# Side-chain replacements in a minibinder against a snail C-type lectin domain

Target, a C-type lectin domain-containing protein from Biomphalaria glabrata: MWRSQLDYLNYTQARDQCLAKRANLFTVKDVDKLNIAKLINVDFYIGLEDIGRNRTFFWTDDMSVLDESLKLQIFNKGEPNNYAGNEYCVQYAGAFGKVRDVPCNWTANVVCENNCFRF

Starting design, a 90-residue minibinder: SNALREVIEELIELLENALSEAENGIFVARHTVNNLEGDVQFVIHKAGNDKDLRKLVRRAYKLLKRLQAAAGVPSLIDFSAYEAAEAAAQ

This is the structural model for those sequences.
């Protein structure tokens, strides 16, 4: 069985698809949200960016800063590290149950959420 | 680097287990194969030109291709640049 190429999108495409539905990319602002991502159990972009390209990541729904304590909980050991110098986006990685920094032109599934829509 | 080596070694074990299931006629879910594919893309990217890690990454990639064939799950990621770089390095 062949999946549609529209199911695997780069970051900008995934973000814009959620915005077109008046939603945002899924966020992982606590362990409960990480556990929900584990139930979804596919690779998908989350709404977290290194906007200034200075290793400070922002949640794209409300522009709050990813704090250090949460970073240690949701990323794999030793990440984010930006070895290639172009890892400004973040995906949930289904096989390891953690998030990871990736190049924004890579493709993944799209998961949108409407929680911030009500503001 | 020890953290990345551990990640790649765990990925290899996951790939070997899934491949064993697929080759013995046990169902392997499409999303399982696709998640492993994403992890192979990730470790290819992070390992760069490290000789020891590149050897492990190559093993992971070969296992992924066998798994995709055995499970009947088409690739979602274009690995042609990686394949060309590996061919040139041989």
């Amino acid at each position: 069985m062949w999946r549609s190429q529209l199911d695997y999108l780069n970051y900008t495409q995934a973000r814009d698809q959620c915005l077109a539905k008046r939603a945002n990319l899924f966020t992982v602002k606590d362990v409960d949200k990480l556990n929900i991502a584990k139930l979804i159990n596919v690779d998908f972009y989350i709404g977290l960016e290194d906007i200034g390209r200075n290793r400070t990541f922002f949640w794209t729904d409300d522009m709050s800063v990813l704090d250090e304590s949460l970073k240690l909980q949701i990323f794999n050991k030793g990440e984010p590290n930006n070895y290639a110098g172009n890892e400004y986006c973040v995906q949930y990685a289904g096989a390891f149950g953690k998030v990871r920094d990736v190049p924004c032109n890579w493709t993944a599934n799209v998961v949108c959420e409407n929680n911030c829509f009500r503001f | 680097s020890n953290a990345l080596r551990e990640v790649i070694e765990e990925l290899i074990e996951l790939l070997e287990n899934a491949l064993s299931e697929a080759e013995n006629g046990i169902f392997v879910a499409r999303h399982t194969v696709n998640n492993l594919e994403g992890d192979v893309q990730f470790v290819i990217h992070k390992a760069g030109n490290d000789k020891d890690l590149r050897k492990l990454v190559r093993r992971a990639y070969k296992l992924l291709k066998r798994l995709q064939a055995a499970a009947g799950v088409p690739s979602l990621i274009d690995f042609s640049a990686y394949e060309a770089a590996e061919a040139a390095a041989q």

The site on the target consisted mostly of loops, which supplied Asn41 to Asp43, Gly94 to Phe96, Glu79, Asn81, Glu87 and Trp106, together with a strand bearing Arg100 and Asp101. The binder met it mainly through helix 2, with further contacts from helix 1 and a loop. All structures and effects described here came from computation, not from experiment. Each step was built on and compared with the template, meaning the best design up to that point.

## 1. F42E and K46H

The F42E/K46H variant seemed, by prediction, to bind less strongly than the template. On binder helix 2, Phe42 had packed against the target's Glu79 and Arg100, while Lys46 had hydrogen-bonded to Asn81 and formed salt bridges with Glu87 and Asp101. The variant could not be placed reliably. Adding a carboxylate and removing a positive charge may both have suited this acidic patch poorly.

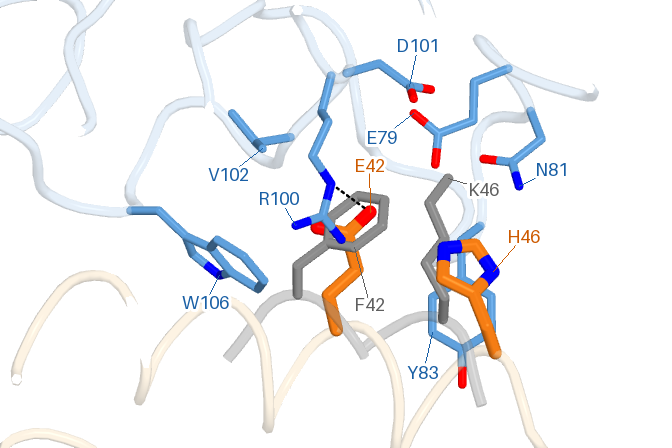
F42E and K46H near target Glu79, Asn81, Arg100 and Asp101, with old side chains gray, new ones orange and target residues blue. These views use one predicted model apiece and draw its polar contacts as dashes; the discussion ignores those that don't recur across predictions.

## 2. Q41M

The predicted outcome of Q41M was a loss of binding. Gln41, on binder helix 2, had rested against the target's Trp106, and with methionine the binding geometry became uncertain. Methionine usually packs well on aromatic rings, so the original contact did not explain this result.

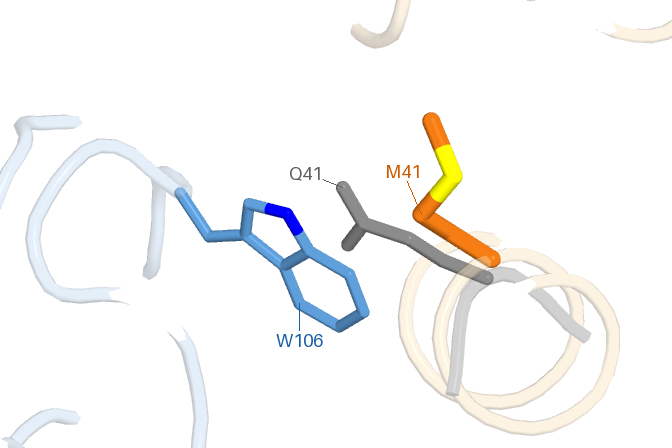
Q41M beside target Trp106.

## 3. N35Q and L76F

Carrying N35Q and L76F, the binder formed a weaker modelled interaction than the template did. Asn35, on binder helix 2, had hydrogen-bonded to the target backbone at Asn41 and Asp43 and packed against Val42, Gly94 and Ala95. The binder's loop residue Leu76 had lain against target Tyr8. No dependable arrangement emerged for the variant. Glutamine's extra carbon may have displaced the amide from its partners, although the bulkier Phe76 could also have been responsible.

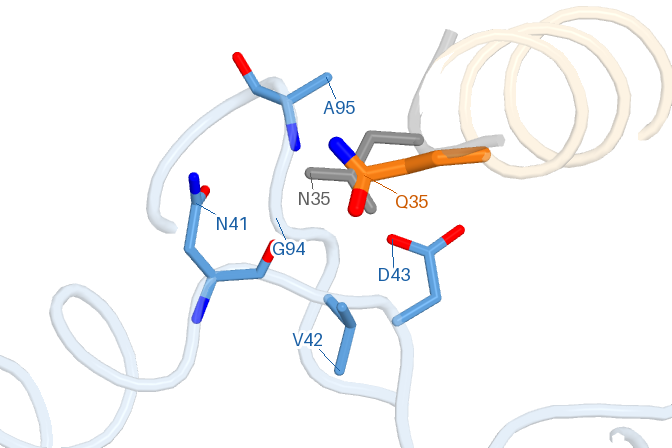
N35Q among target Asn41, Val42, Asp43, Gly94 and Ala95.

## 4. F42Y and K46M

The F42Y/K46M variant appeared in the calculation to bind about as strongly as the template, which was retained. The ring at binder position 42 exchanged its contact with target Glu79 for one with Trp106 and kept Arg100. Met46 only grazed target Asn81 and Glu87, lacking lysine's hydrogen bond and salt bridges. Those polar contacts were therefore dispensable in this pairing, perhaps because the tyrosine compensated.

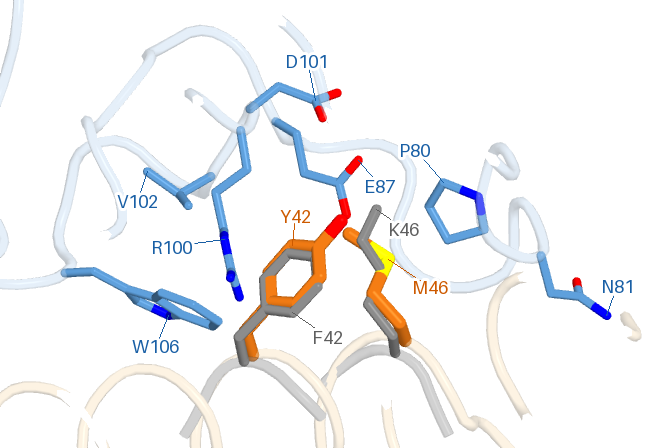
F42Y and K46M near target Asn81, Glu87, Arg100, Asp101 and Trp106.

## 5. N35V and G72S

For N35V with G72S, the computed outcome was a loss of binding. The complex was too uncertain for new contacts to be assigned. Valine has no side-chain amide to continue binder Asn35's hydrogen bonds to the target backbone, which offered a likely explanation. Gly72, in a binder loop, had made no lasting target contact, but replacing it might have strained the loop.

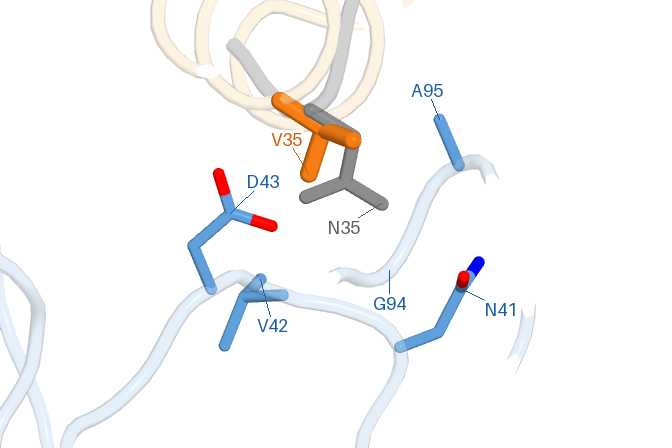
N35V facing target Asn41 to Asp43, Gly94 and Ala95.

## 6. D39A

With D39A, the binder's predicted interaction was far stronger than the template's. Asp39, on binder helix 2, had formed a salt bridge with target Arg100 but also sat close to the like-charged Asp43. Alanine gave up both and still packed on Phe96; elsewhere, binder Asn35 lost contact with Val42. Relief from repulsion, and from the cost of stripping water off a carboxylate, probably outweighed the salt bridge. This variant became the template.

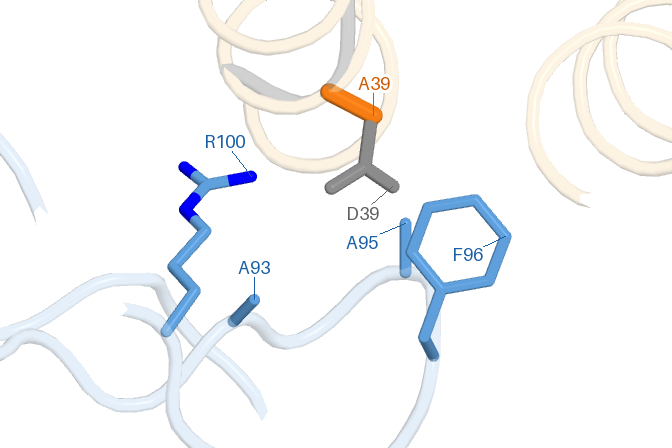
D39A near target Ala95, Phe96 and Arg100.

## 7. N35D and I77L

The N35D/I77L variant seemed to bind far less strongly than the template in the prediction. Its position on the target was unresolved. Aspartate resembles the binder's Asn35 in shape, but cannot donate hydrogen bonds to backbone carbonyls and would bring a negative charge toward target Asp43. Binder Ile77, in a loop, had only brushed Tyr8, making N35D the likelier cause, though it was not tested alone.

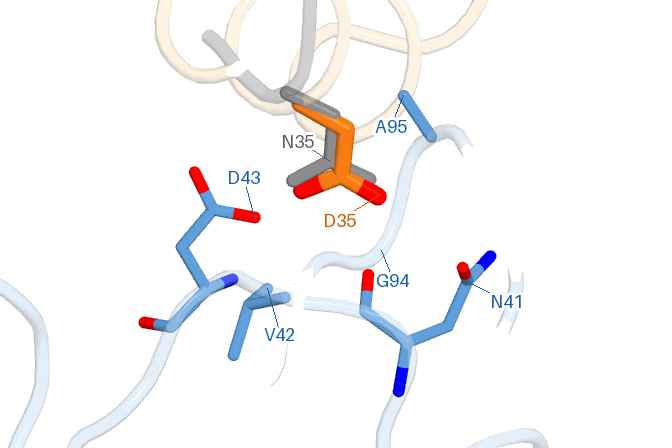
N35D beside target Asn41, Val42, Asp43, Gly94 and Ala95.

## 8. L14H

The modelled outcome of L14H was weaker binding. Leu14, on binder helix 1, had lightly touched the target's Ala95 and Phe96, whereas histidine held no stable contact. The binder's Glu10 also left Phe96, and its Phe42 traded Trp106 for Phe96. A rigid, polar ring apparently fitted this edge poorly and unsettled the surrounding packing.

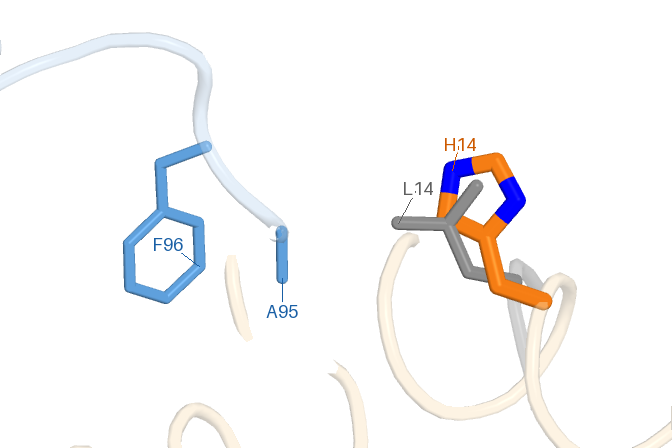
L14H near target Ala95 and Phe96.

## 9. A39S and N49D

Carrying A39S and N49D, the binder was predicted to interact more strongly than the template. Binder Ser39 kept alanine's packing on target Phe96 and added a hydrogen bond to Arg100, while Asn35 regained Val42. The hydroxyl thus engaged the arginine without restoring a negative charge near Asp43. Binder loop position 49 stayed clear of the target, so serine was the more plausible contributor, although it was not isolated. Both replacements entered the template.

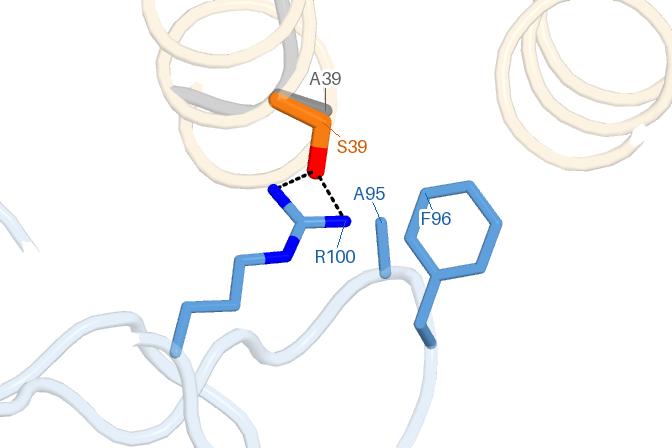
A39S with target Ala95, Phe96 and Arg100.

## 10. L11F and L14V

In the model, the L11F/L14V variant bound far less strongly than the template. On binder helix 1, Phe11 packed on target Phe96 as leucine had, but Val14 lost the slight contact with Ala95. Contacts from binder Glu10 to Phe96 and from Phe42 to Glu79 also disappeared. The larger ring may have shifted the helices, or the shorter, β-branched valine may have supported helix 1 less well.

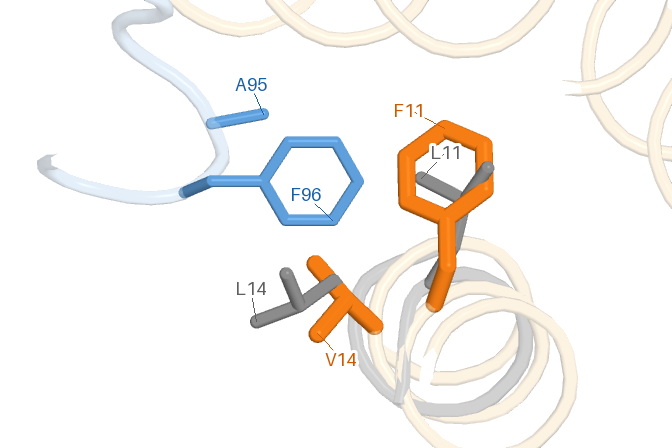
L11F and L14V beside target Ala95 and Phe96.

## 11. E10D

The computed outcome of E10D was no real change in binding. Glu10, on binder helix 1, had packed on target Phe96, which the shorter aspartate scarcely reached. That packing seemed to contribute little by itself, and the template kept glutamate.

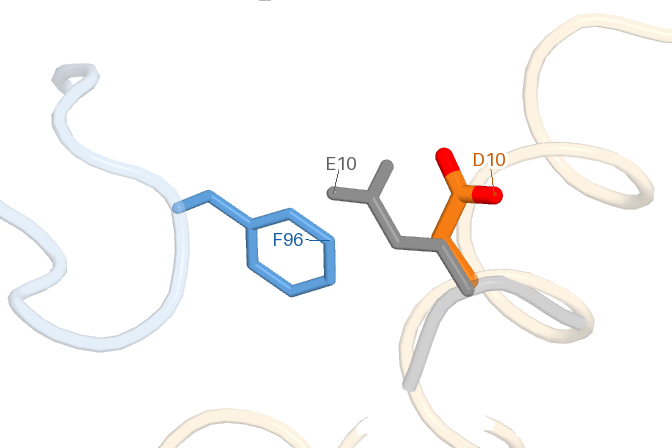
E10D next to target Phe96.

## 12. N35A and K46F

Bearing N35A and K46F, the binder formed a far weaker predicted interaction than the template. No trustworthy complex was obtained. Alanine removed the amide with which binder Asn35 held the target's Asn41 and Asp43, and phenylalanine put a bulky, nonpolar ring where Lys46 had met Glu87 and Asp101. Either change to helix 2 could have accounted for the loss.

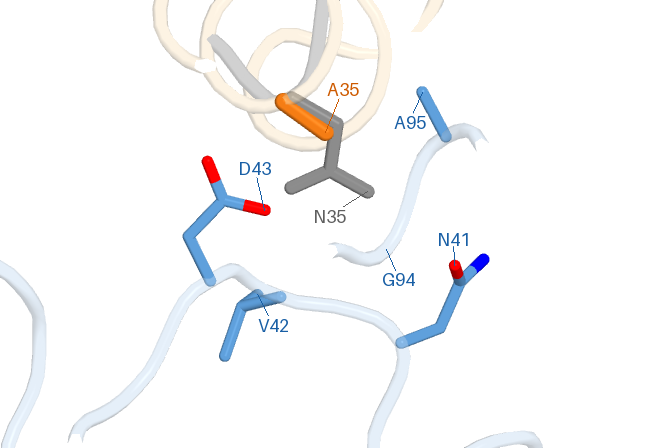
N35A, with the variant laid onto the template's pose, near target Asn41 to Asp43, Gly94 and Ala95.

## 13. H31Y and K46T

The H31Y/K46T variant was expected from the calculation to bind far less strongly than the template. The model did not settle on a binding mode. His31, on binder helix 2, had made only glancing contact with target Asn41 and Val42, and tyrosine may have crowded that loop. Threonine was probably too short to reach Lys46's partners and is less favorable in a helix. Lost charge alone seemed an incomplete explanation, since methionine had been tolerated in step 4.

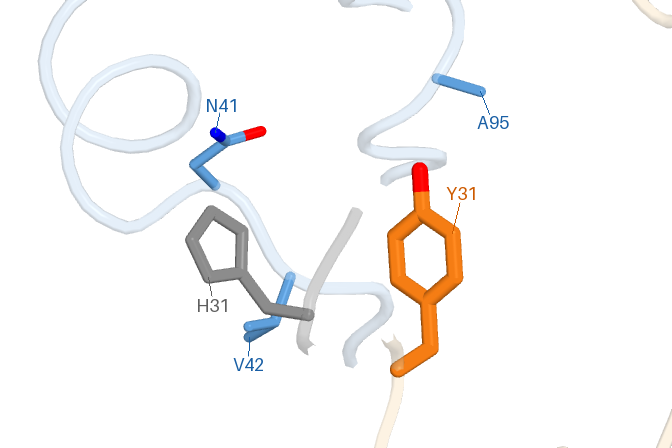
H31Y, with the variant laid onto the template's pose, near target Asn41, Val42 and Ala95.

## 14. L14K and Q68R

The predicted outcome of L14K with Q68R was a gain in binding. Where binder Leu14 had just reached target Ala95, lysine hydrogen-bonded to that residue's backbone and packed on Phe96. Its long, flexible chain could lie along the ring while presenting an amino group to the loop. Position 68, on binder helix 3, had no persistent target contact before or after. Lys14 was therefore the probable, though unproven, source of the gain, and both replacements were carried forward.

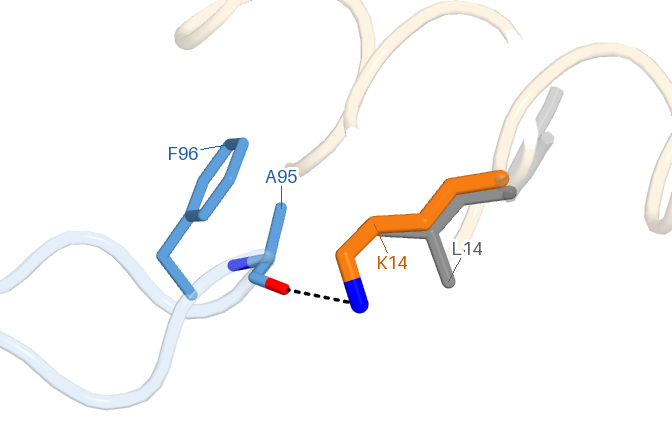
L14K alongside target Ala95 and Phe96.

## 15. F79H

Carrying F79H, the binder formed a modelled interaction that roughly matched the template's. Neither ring at this binder loop position made a sustained contact with the target, consistent with the neutral result. The template was unchanged.

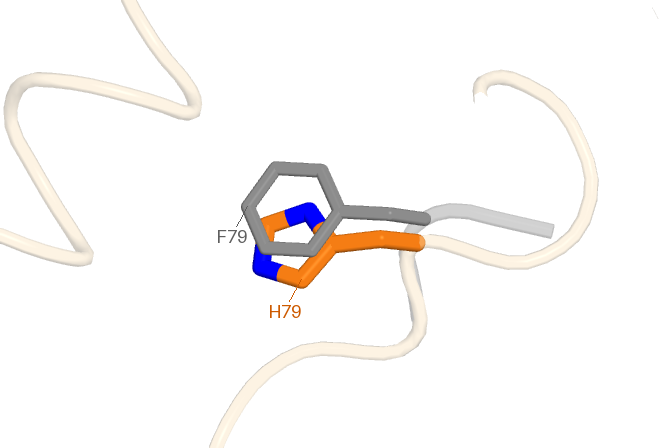
F79H, with no target residue close enough to be drawn.

## 16. S39G and F42A

The S39G/F42A variant seemed, computationally, to bind far less strongly than the template. Binder Gly39 lost the packing on target Phe96 and the hydrogen bond to Arg100. Ala42 still met Arg100 and Trp106 but not Glu79. Binder Lys14 lost its bond to Ala95 and Asn35 its contact with Val42, while Leu4 and Lys46 reached target Tyr83 and His45 hydrogen-bonded to Asn86. The binder had apparently shifted as two central side chains shrank, and glycine may also have loosened helix 2.

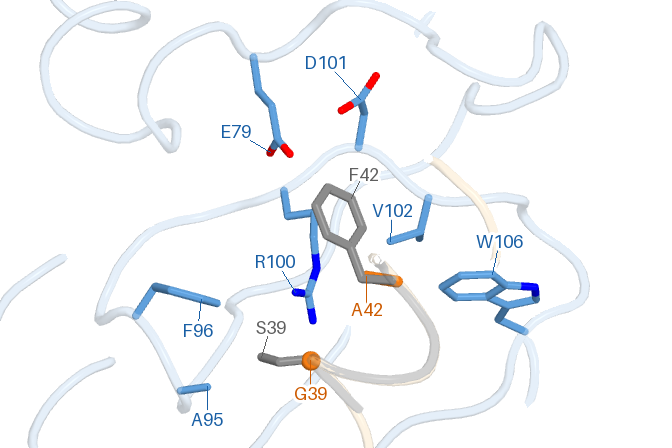
S39G and F42A near target Glu79, Phe96, Arg100 and Trp106.

## 17. L11A and K14R

The computed outcome of L11A with K14R was a large loss of binding. Binder Ala11 hardly reached target Phe96, and Arg14 kept the hydrogen bond to the Ala95 backbone but no longer packed on the ring. Both replacements withdrew cover from Phe96, suggesting that the hydrogen bond was insufficient without that packing. The template remained as it was.

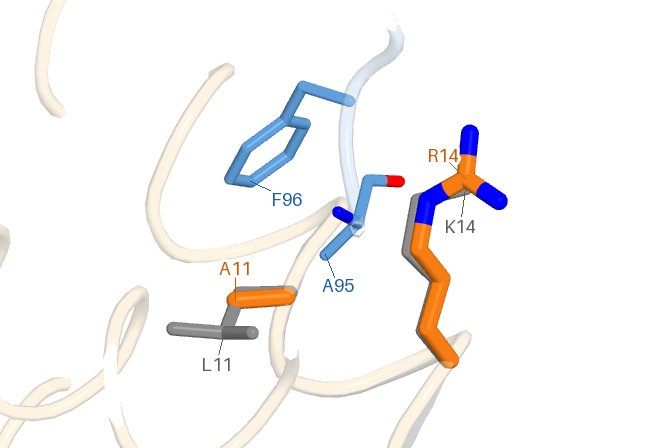
L11A and K14R beside target Ala95 and Phe96.

## The final design and what the target favored

The best design overall came from step 14: SNALREVIEELIEKLENALSEAENGIFVARHTVNNLEGSVQFVIHKAGDDKDLRKLVRRAYKLLKRLRAAAGVPSLIDFSAYEAAEAAAQ

It differed from the start by L14K, D39S, N49D and Q68R. Its interface was modelled with confidence, and its predicted binding was far stronger than that of the starting design.

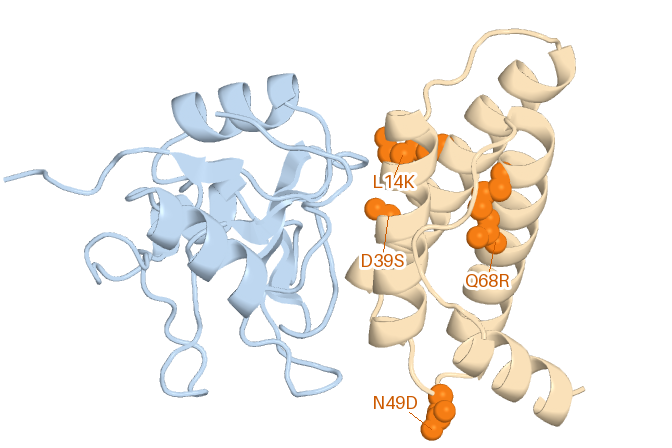
The whole final complex, with the target pale blue, the binder pale orange and side chains that differ from the start shown as orange spheres.

The predictions favored enclosing the target's Phe96 with binder Val7, Glu10, Leu11, Lys14 and Ser39. Leucine was preferred at 11, and lysine at 14 combined packing with a backbone hydrogen bond, while position 10 tolerated shortening. The clearest lesson was to avoid aspartate at binder position 39, near target Asp43, despite the salt bridge available from Arg100. A small, neutral side chain suited that spot, with serine able to bond to the arginine; the variant containing glycine fared poorly.

The models also favored asparagine at binder position 35, hydrogen-bonded to the target backbone. Every variant that replaced it lost predicted binding, although each carried a second replacement. Further along helix 2, they favored Gln41 over methionine against Trp106, an aromatic ring at 42 over Arg100 and Trp106, and a long, flexible side chain at 46, where lysine paired with Glu87 and Asp101. Binder His45, never varied, bridged target Glu87 and Trp106. Overall, the predictions argued against acids beside the target's own carboxylates, against shrinking central packing residues, and against assuming that a larger ring would improve a contact.